Mutating a minibinder against UDP-N-acetylglucosamine kinase

The target was a UDP-N-acetylglucosamine kinase, or possibly one domain of it, from an unclassified member of the Bacteroidota.

Target sequence: MKILLFGSIAAGKTTIAQELSRQHPAFEIISIDDFRKKHGDYTLDGEKTAIENFVGAIKNNSNQIIEASGLGIPGSEIYEKIAGFGEDTVLLIILYVQINEIKKRIKDKVWDTPFPGKQENLDRIIQTINFGIQFGNIPMTWSELPNVTILQIENKDIETKKFILKTINNYIKLKPLKILGKKNQHKI

The starting binder was a three-helix design of 64 residues: MSEEELREKLKKIAENTGIPVVESLEELKKFVEEKMEEYKKSGDELLFEFSYDAFEEFLKKFFK

Modelled complex:
Amino acid sequence: MKILLFGSIAAGKTTIAQELSRQHPAFEIISIDDFRKKHGDYTLDGEKTAIENFVGAIKNNSNQIIEASGLGIPGSEIYEKIAGFGEDTVLLIILYVQINEIKKRIKDKVWDTPFPGKQENLDRIIQTINFGIQFGNIPMTWSELPNVTILQIENKDIETKKFILKTINNYIKLKPLKILGKKNQHKI
Amino acid sequence: MSEEELREKLKKIAENTGIPVVESLEELKKFVEEKMEEYKKSGDELLFEFSYDAFEEFLKKFFK
Repeated sequence: MKILLFGSIAAGKTTIAQELSRQHPAFEIISIDDFRKKHGDYTLDGEKTAIENFVGAIKNNSNQIIEASGLGIPGSEIYEKIAGFGEDTVLLIILYVQINEIKKRIKDKVWDTPFPGKQENLDRIIQTINFGIQFGNIPMTWSELPNVTILQIENKDIETKKFILKTINNYIKLKPLKILGKKNQHKI
Repeated sequence: MSEEELREKLKKIAENTGIPVVESLEELKKFVEEKMEEYKKSGDELLFEFSYDAFEEFLKKFFK
């Protein structure tokens, strides 16, 4: 099973991923930010290396929580890889937060990642991601896959975060038993 | 769509994205084109490479 946590910078993706992994130890967190810290060097070549290693960690028939914005080259490469699996079920959560709330959430955070690199680019990348979520094709593109359930939601407060966690937990618990050996012999 | 419905949508877009409140979709297009040019001229390859797809998809979708 794949749980995709896409969305805005500071939308709560990491917090939700960590809580889900704690509650469901069978799920591995695959976060692009970890690969950027390991392979990134503030250049385009370092970013490409980070993306290659990140996508390389995505595995068919593995329980994985995948954390990214869902946009750009990384978003396209996640889609292409997961589309090629054909058997894994996917829950896609697209987390959205308004720009002014993002700025409040990051106000006291130390910014230390190879992407978006410079502090002056942080505001530009925040705007670009929110623009891409508002006008982009993430729900339309991912809805073409037969095994995808999509929830797009503004993560505005603690009650919304609790709802998101409850929804994901119910999805994991209520998932039909899917045995690899069956391979959908009755067609899905 | 009424003029009021369009204005409310454009206001909500501004709240969601940090784009200035614009009066029309043509003004929104102009803002996007200006941002693409600004980011290209910045000389930051990471910024431009990441943002190009988001802005280009919008322009293709709404302004073929």

The site on the target was a largely helical stretch from R124 to T141, together with nearby segments around L44, L71, Q98 and K118. All structures were computer models, and all effects on binding were predicted from them, not measured. A script chose the mutations, applying each set to the running best.

1. The first trial changed the binder's E to D at position 49 and A to S at position 54. E49 had rested against target L44 and I73, while A54 had grazed target T128. Of the two designs, the starting one was predicted to bind far better. The variant could not be placed reliably on the target, so no contacts were available to show which mutation mattered.

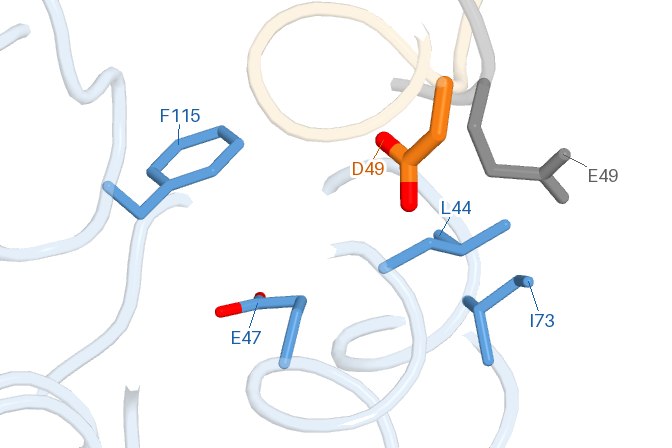
E to D at position 49, overlaid on the earlier pose near target L44, E47 and I73, with the old side chain gray, the new one orange and target residues blue. These views use one predicted model apiece and draw its polar contacts as dashes; the text goes by what most predictions agree on, which may be fewer bonds.

2. The mutations were I to V at position 13, which had packed against target Q134 and F135, and D to A at position 53, which had brushed target G72 and I73. The pair had essentially no predicted effect and was not kept. Binder V13 retained both partners and reached target F131, while A53 lay against target G72. Both positions apparently tolerated a smaller side chain.

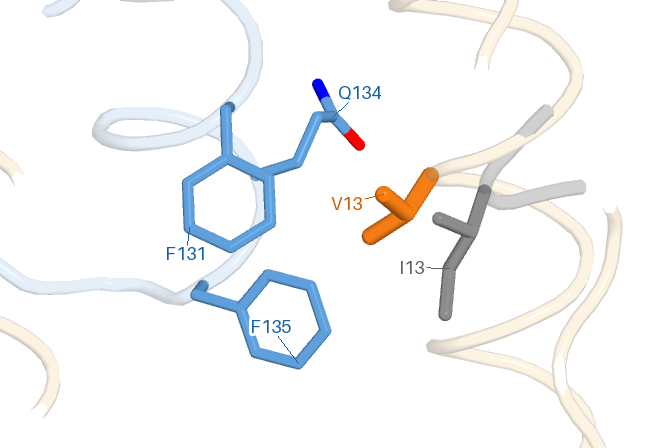
I to V at position 13, with target F131, Q134 and F135.

3. This trial combined I to Y at position 19, a loop residue touching target F131, with L to I at position 46, which had contacted target Y42, T43, L44 and E47. The prediction was a large improvement, and both were carried forward. Binder Y19 added target Q127, and I46 traded target L44 for F115. The broad tyrosine ring may have covered more surface, or the branched isoleucine may have fitted more snugly; their contributions were not separated.

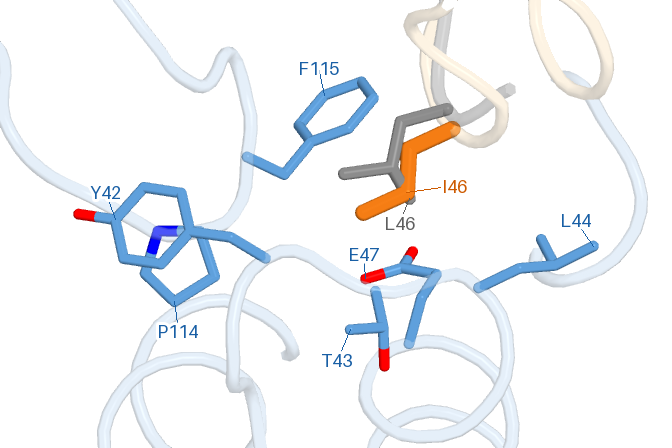
L to I at position 46, with target Y42, T43, L44, E47 and F115.

4. The mutations were Y to F at position 39, which had leaned on target R124, and E to Y at position 45, which had skimmed target L44. The running best was by far the better predicted binder. Both new rings packed against those same partners, but binder L28 lost target F131 and F135. The interface may have shifted, or the lost hydroxyl or negative charge may have mattered.

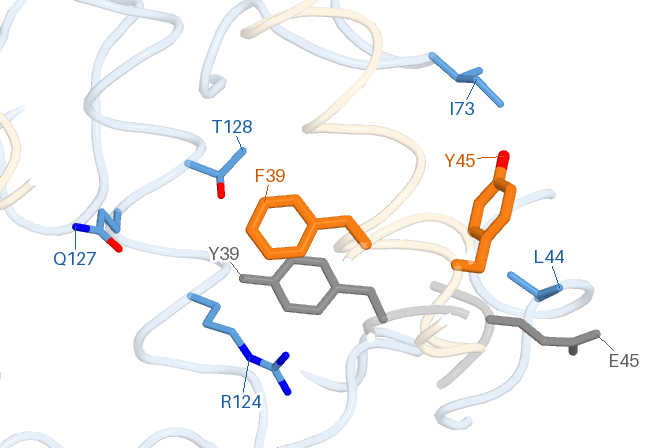
Y to F at position 39 and E to Y at position 45, with target R124 and L44.

5. Next came E to R at position 15, marginally in contact with target Q98 and I99, and D to F at position 44, a loop residue hydrogen-bonded to target N121. The computed effect was strongly unfavorable, and no dependable binding arrangement emerged. Phenylalanine cannot replace aspartate's hydrogen bond, a plausible cause, although the charge reversal at position 15 could also have contributed.

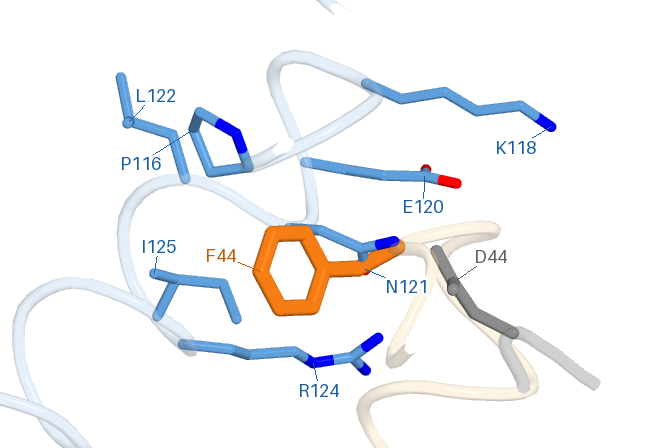
D to F at position 44, overlaid on the earlier pose near target K118, N121 and R124.

6. This trial changed K to Y at position 12, at the fringe of target Q134, and F to N at position 58, which had packed against target F131 and F135. The models indicated a large regression and could not settle the variant on the target. Polar asparagine was probably a poor partner for those aromatic rings, though it was not tested alone.

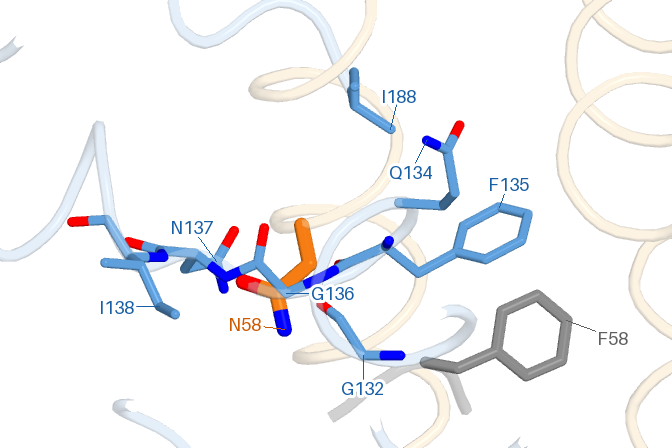
F to N at position 58, overlaid on the earlier pose near target Q134, F135 and G136.

7. The mutations were L to F at position 10, T to A at position 17 and M to I at position 36. Only T17 had made steady contact, touching target N130 and F131 and hydrogen-bonding through its own backbone to target Q127. The better predicted binder was the running best. Binder F10 reached target F135, and A17 kept its packing but lost the hydrogen bond. Since alanine has the same backbone groups, the loss suggested a local shift.

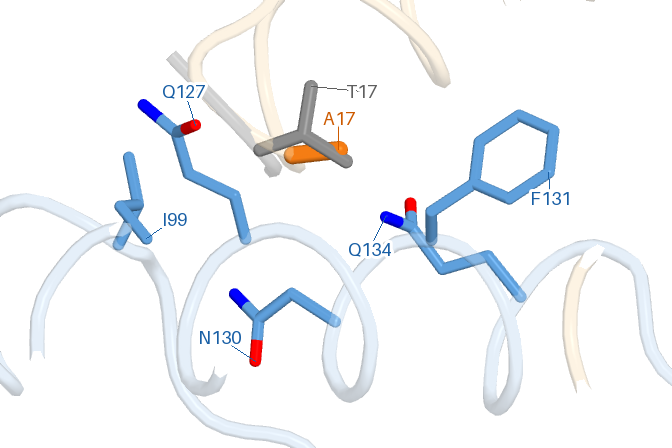
T to A at position 17, with target Q127, N130 and F131.

8. This trial made A to V at position 54, F to V at position 58 and K to R at position 61. A54 had only grazed target T128, F58 had contacted target F131 and F135, and K61 had brushed target F135, G136 and N137. The predicted effect was favorable, and all three were kept. Binder V54 packed against target T128, with a backbone hydrogen bond to target N137, and V58 retained both aromatic partners. R61 hydrogen-bonded to target N137 and the backbone of F135, and touched M140. Arginine's reach and multiple donors may have helped, as may the fuller packing at position 54.

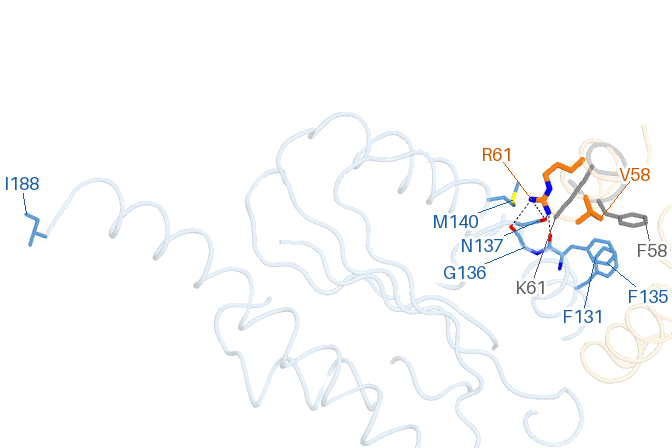
K to R at position 61 and F to V at position 58, with target F131, F135, N137 and M140.

9. The mutations were V to L at position 32, against target F131, and E to L at position 57, against target N137. The result was a predicted improvement, and the variant became the running best. Binder L32 kept its partner, L57 moved onto target G136, and binder K12 and N16 gained target F135. Glycine leaves the backbone exposed, which may have suited leucine's close approach, but neither mutation could be credited individually.

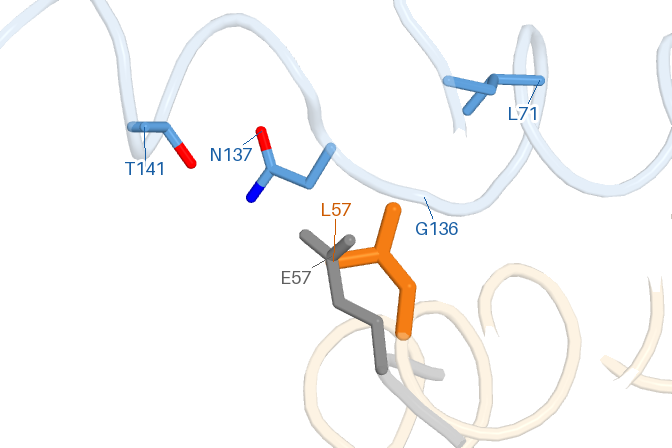
E to L at position 57, with target G136, N137 and T141.

10. This trial changed L to F at position 10 and F to Y at position 48, neither of which had steadily touched the target. Neither design was clearly the better predicted binder, and the running best stood. The new side chains also made no lasting contact, which probably explained the tie.

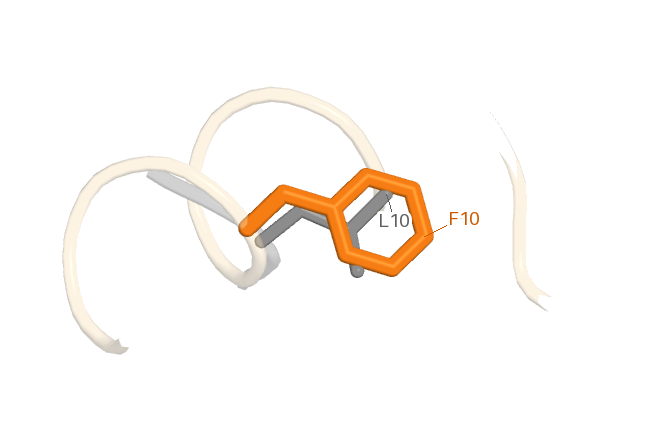
L to F at position 10, with no target residue close enough to be drawn.

11. The mutations were R to L at position 7, which had no steady target partner, and T to A at position 17, which had contacted target Q127 and F131. The predicted effect was strongly unfavorable. Binder A17 again lost the hydrogen bond to target Q127, and binder N16 exchanged its bond to target Q98 for one to Q134. The first helix may have settled differently, through either mutation.

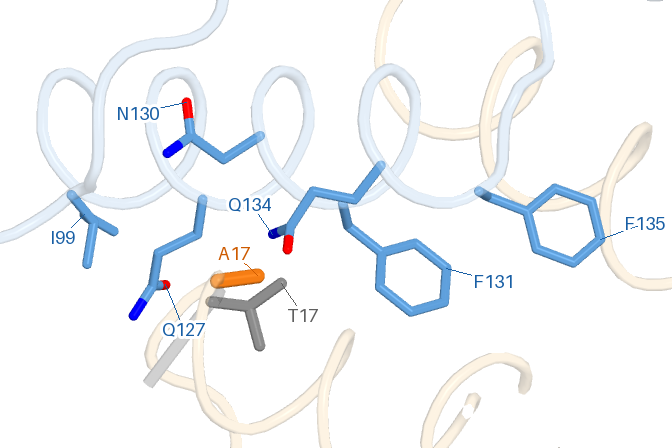
T to A at position 17, with target Q127, N130, F131 and Q134.

12. This trial combined L to F at position 10, I to V at position 13 and T to A at position 17. L10 had lacked steady contact, I13 had touched target F131 and F135, and T17 had engaged target Q127 and F131. The prediction was a regression. Binder F10 gained target F135 and V13 gained target Q134, but A17 lost the bond to target Q127. The other two mutations had appeared in neutral trials, making alanine the likeliest cause.

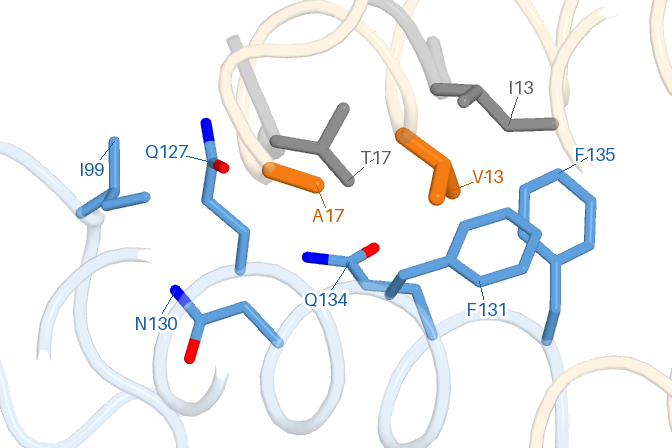
T to A at position 17 and I to V at position 13, with target Q127, F131 and F135.

13. The mutations were N to T at position 16, V to K at position 54 and F to M at position 62. N16 had hydrogen-bonded to target Q98 and touched Q134 and F135; V54 had packed against target L71, T128 and F131; F62 had met target F135. The running best was expected to bind far better. Binder T16 lost target Q98 and F135, despite a new backbone bond to N130. K54 lost target F131, and M62 had no steady partner. Thinner aromatic packing and a charge in a largely nonpolar spot were both plausible penalties.

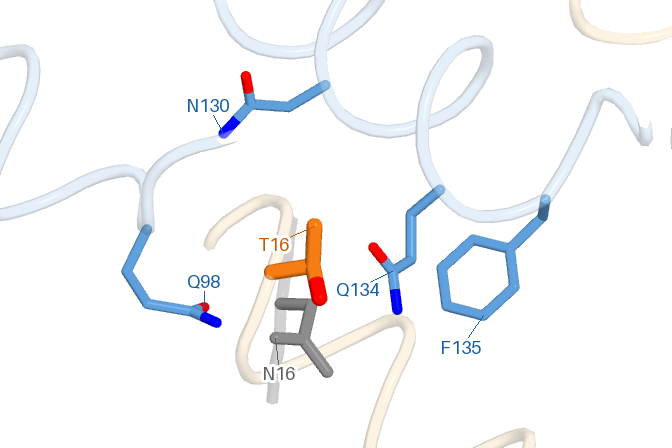
N to T at position 16, with target Q98, N130, Q134 and F135.

14. This trial paired I to V at position 13, against target F131 and F135, with E to P at position 45, against target L44. No appreciable effect was predicted, and neither was kept. Both residues retained their partners, and binder S42 and D44 gained contacts with the target's P116 to K118 loop. Proline was probably tolerated because position 45 began the third helix, where no backbone NH is needed for helical bonding.

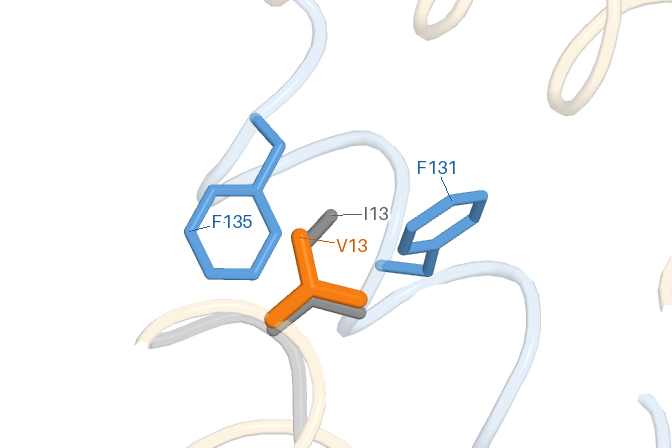
I to V at position 13, with target F131 and F135.

15. The mutations were L to E at position 32, D to E at position 44 and F to Y at position 55. L32 and F55 had packed against target F131, while D44 had touched target G117 and hydrogen-bonded to N121 and the K118 backbone. The computed result was a large regression, with no trustworthy model of the complex. Polar groups beside target F131 may have been costly, or the longer glutamate at position 44 may have overshot its partners.

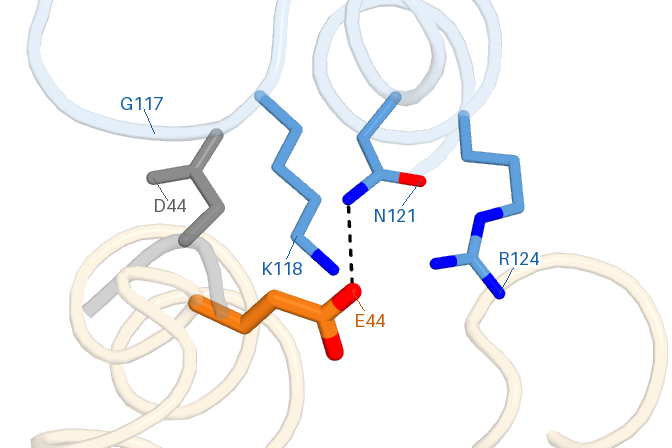
D to E at position 44, with target G117, K118, N121 and R124.

16. This trial changed S to D at position 42, which had brushed target N121 and R124, and G to P at position 43, barely within reach of target K118. The better predicted binder was the running best. Binder D42 gained a hydrogen bond to target N121 and a salt bridge with R124, yet binder N16 lost target F135 and V54 lost target F131. Rigid proline may have distorted the loop, outweighing the new polar contacts.

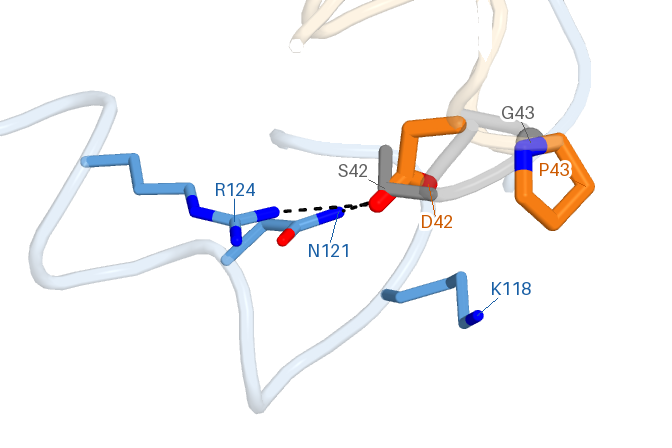
S to D at position 42 and G to P at position 43, with target K118, N121 and R124.

17. The mutations were T to A at position 17 and Y to F at position 19, both of which had contacted target Q127 and F131. The modelled effect was strongly unfavorable. Binder F19 kept both partners, but A17 once more lost its hydrogen bond to target Q127. That recurring loss implicated position 17, although removing the tyrosine hydroxyl may have added to the cost.

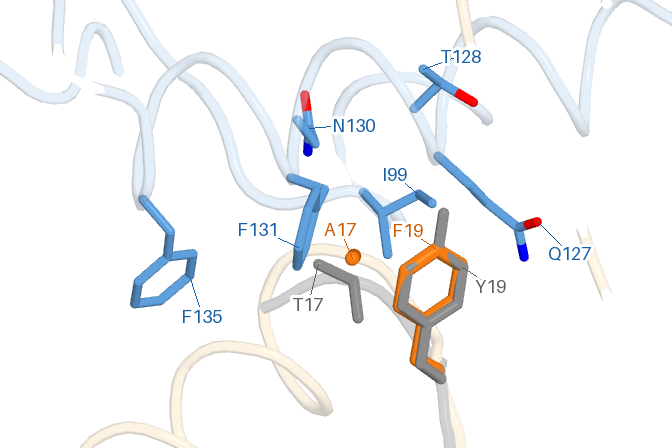
T to A at position 17 and Y to F at position 19, with target Q127 and F131.

18. This trial made E to P at position 45, L to N at position 57 and F to L at position 62, which had touched target L44, G136 and F135, respectively. The prediction was a regression. Binder P45 and L62 kept their partners, whereas N57 left target G136 and only grazed N137. Since proline had been tolerated in trial 14, weaker packing at position 57 or 62 was the likelier explanation.

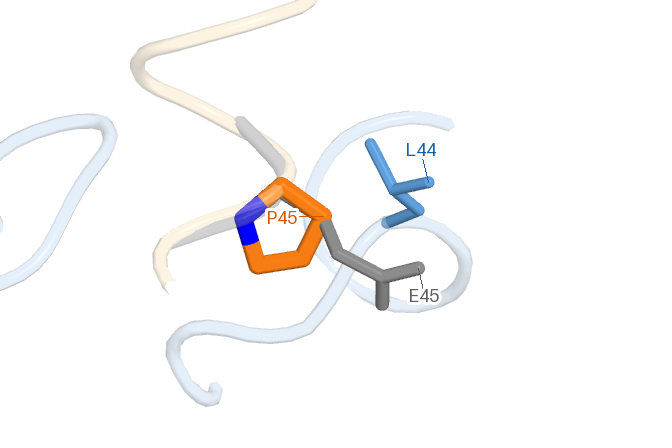
E to P at position 45, with target L44.

The overall best was the design from trial 9, which also carried the mutations of trials 3 and 8. Its interface was modelled with confidence, and it was predicted to bind far better than the start.

Final sequence: MSEEELREKLKKIAENTGYPVVESLEELKKFLEEKMEEYKKSGDEILFEFSYDVFELVLKRFFK

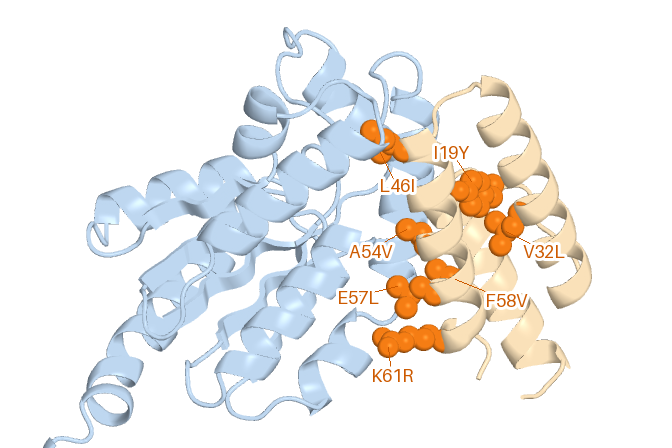
The final complex, with the target pale blue, the binder pale orange and side chains differing from the start as orange spheres.

The predictions favored a largely nonpolar surface over target F131 and F135, supplied by binder I13, Y19, L32, V54, F55, V58 and F62. Valine sufficed at positions 13 and 58. Along the third helix, binder I46, L47 and F50 extended the packing toward target Y42, I125 and L71, and L57 covered target G136; these last four binder residues were all nonpolar, although positions 47 and 50 were never varied.

Around that surface, the favored design placed polar groups: binder N16 at target Q98, T17 at target Q127, E38 at target R124, the short D44 at target K118 and N121, and the long R61 at target N137 and T141.

The predictions argued most consistently against alanine at binder position 17. With less certainty, because mutations came in groups, they disfavored polar or charged replacements facing target F131 and F135, larger residues at position 44, proline at position 43 and loss of the ring at position 62.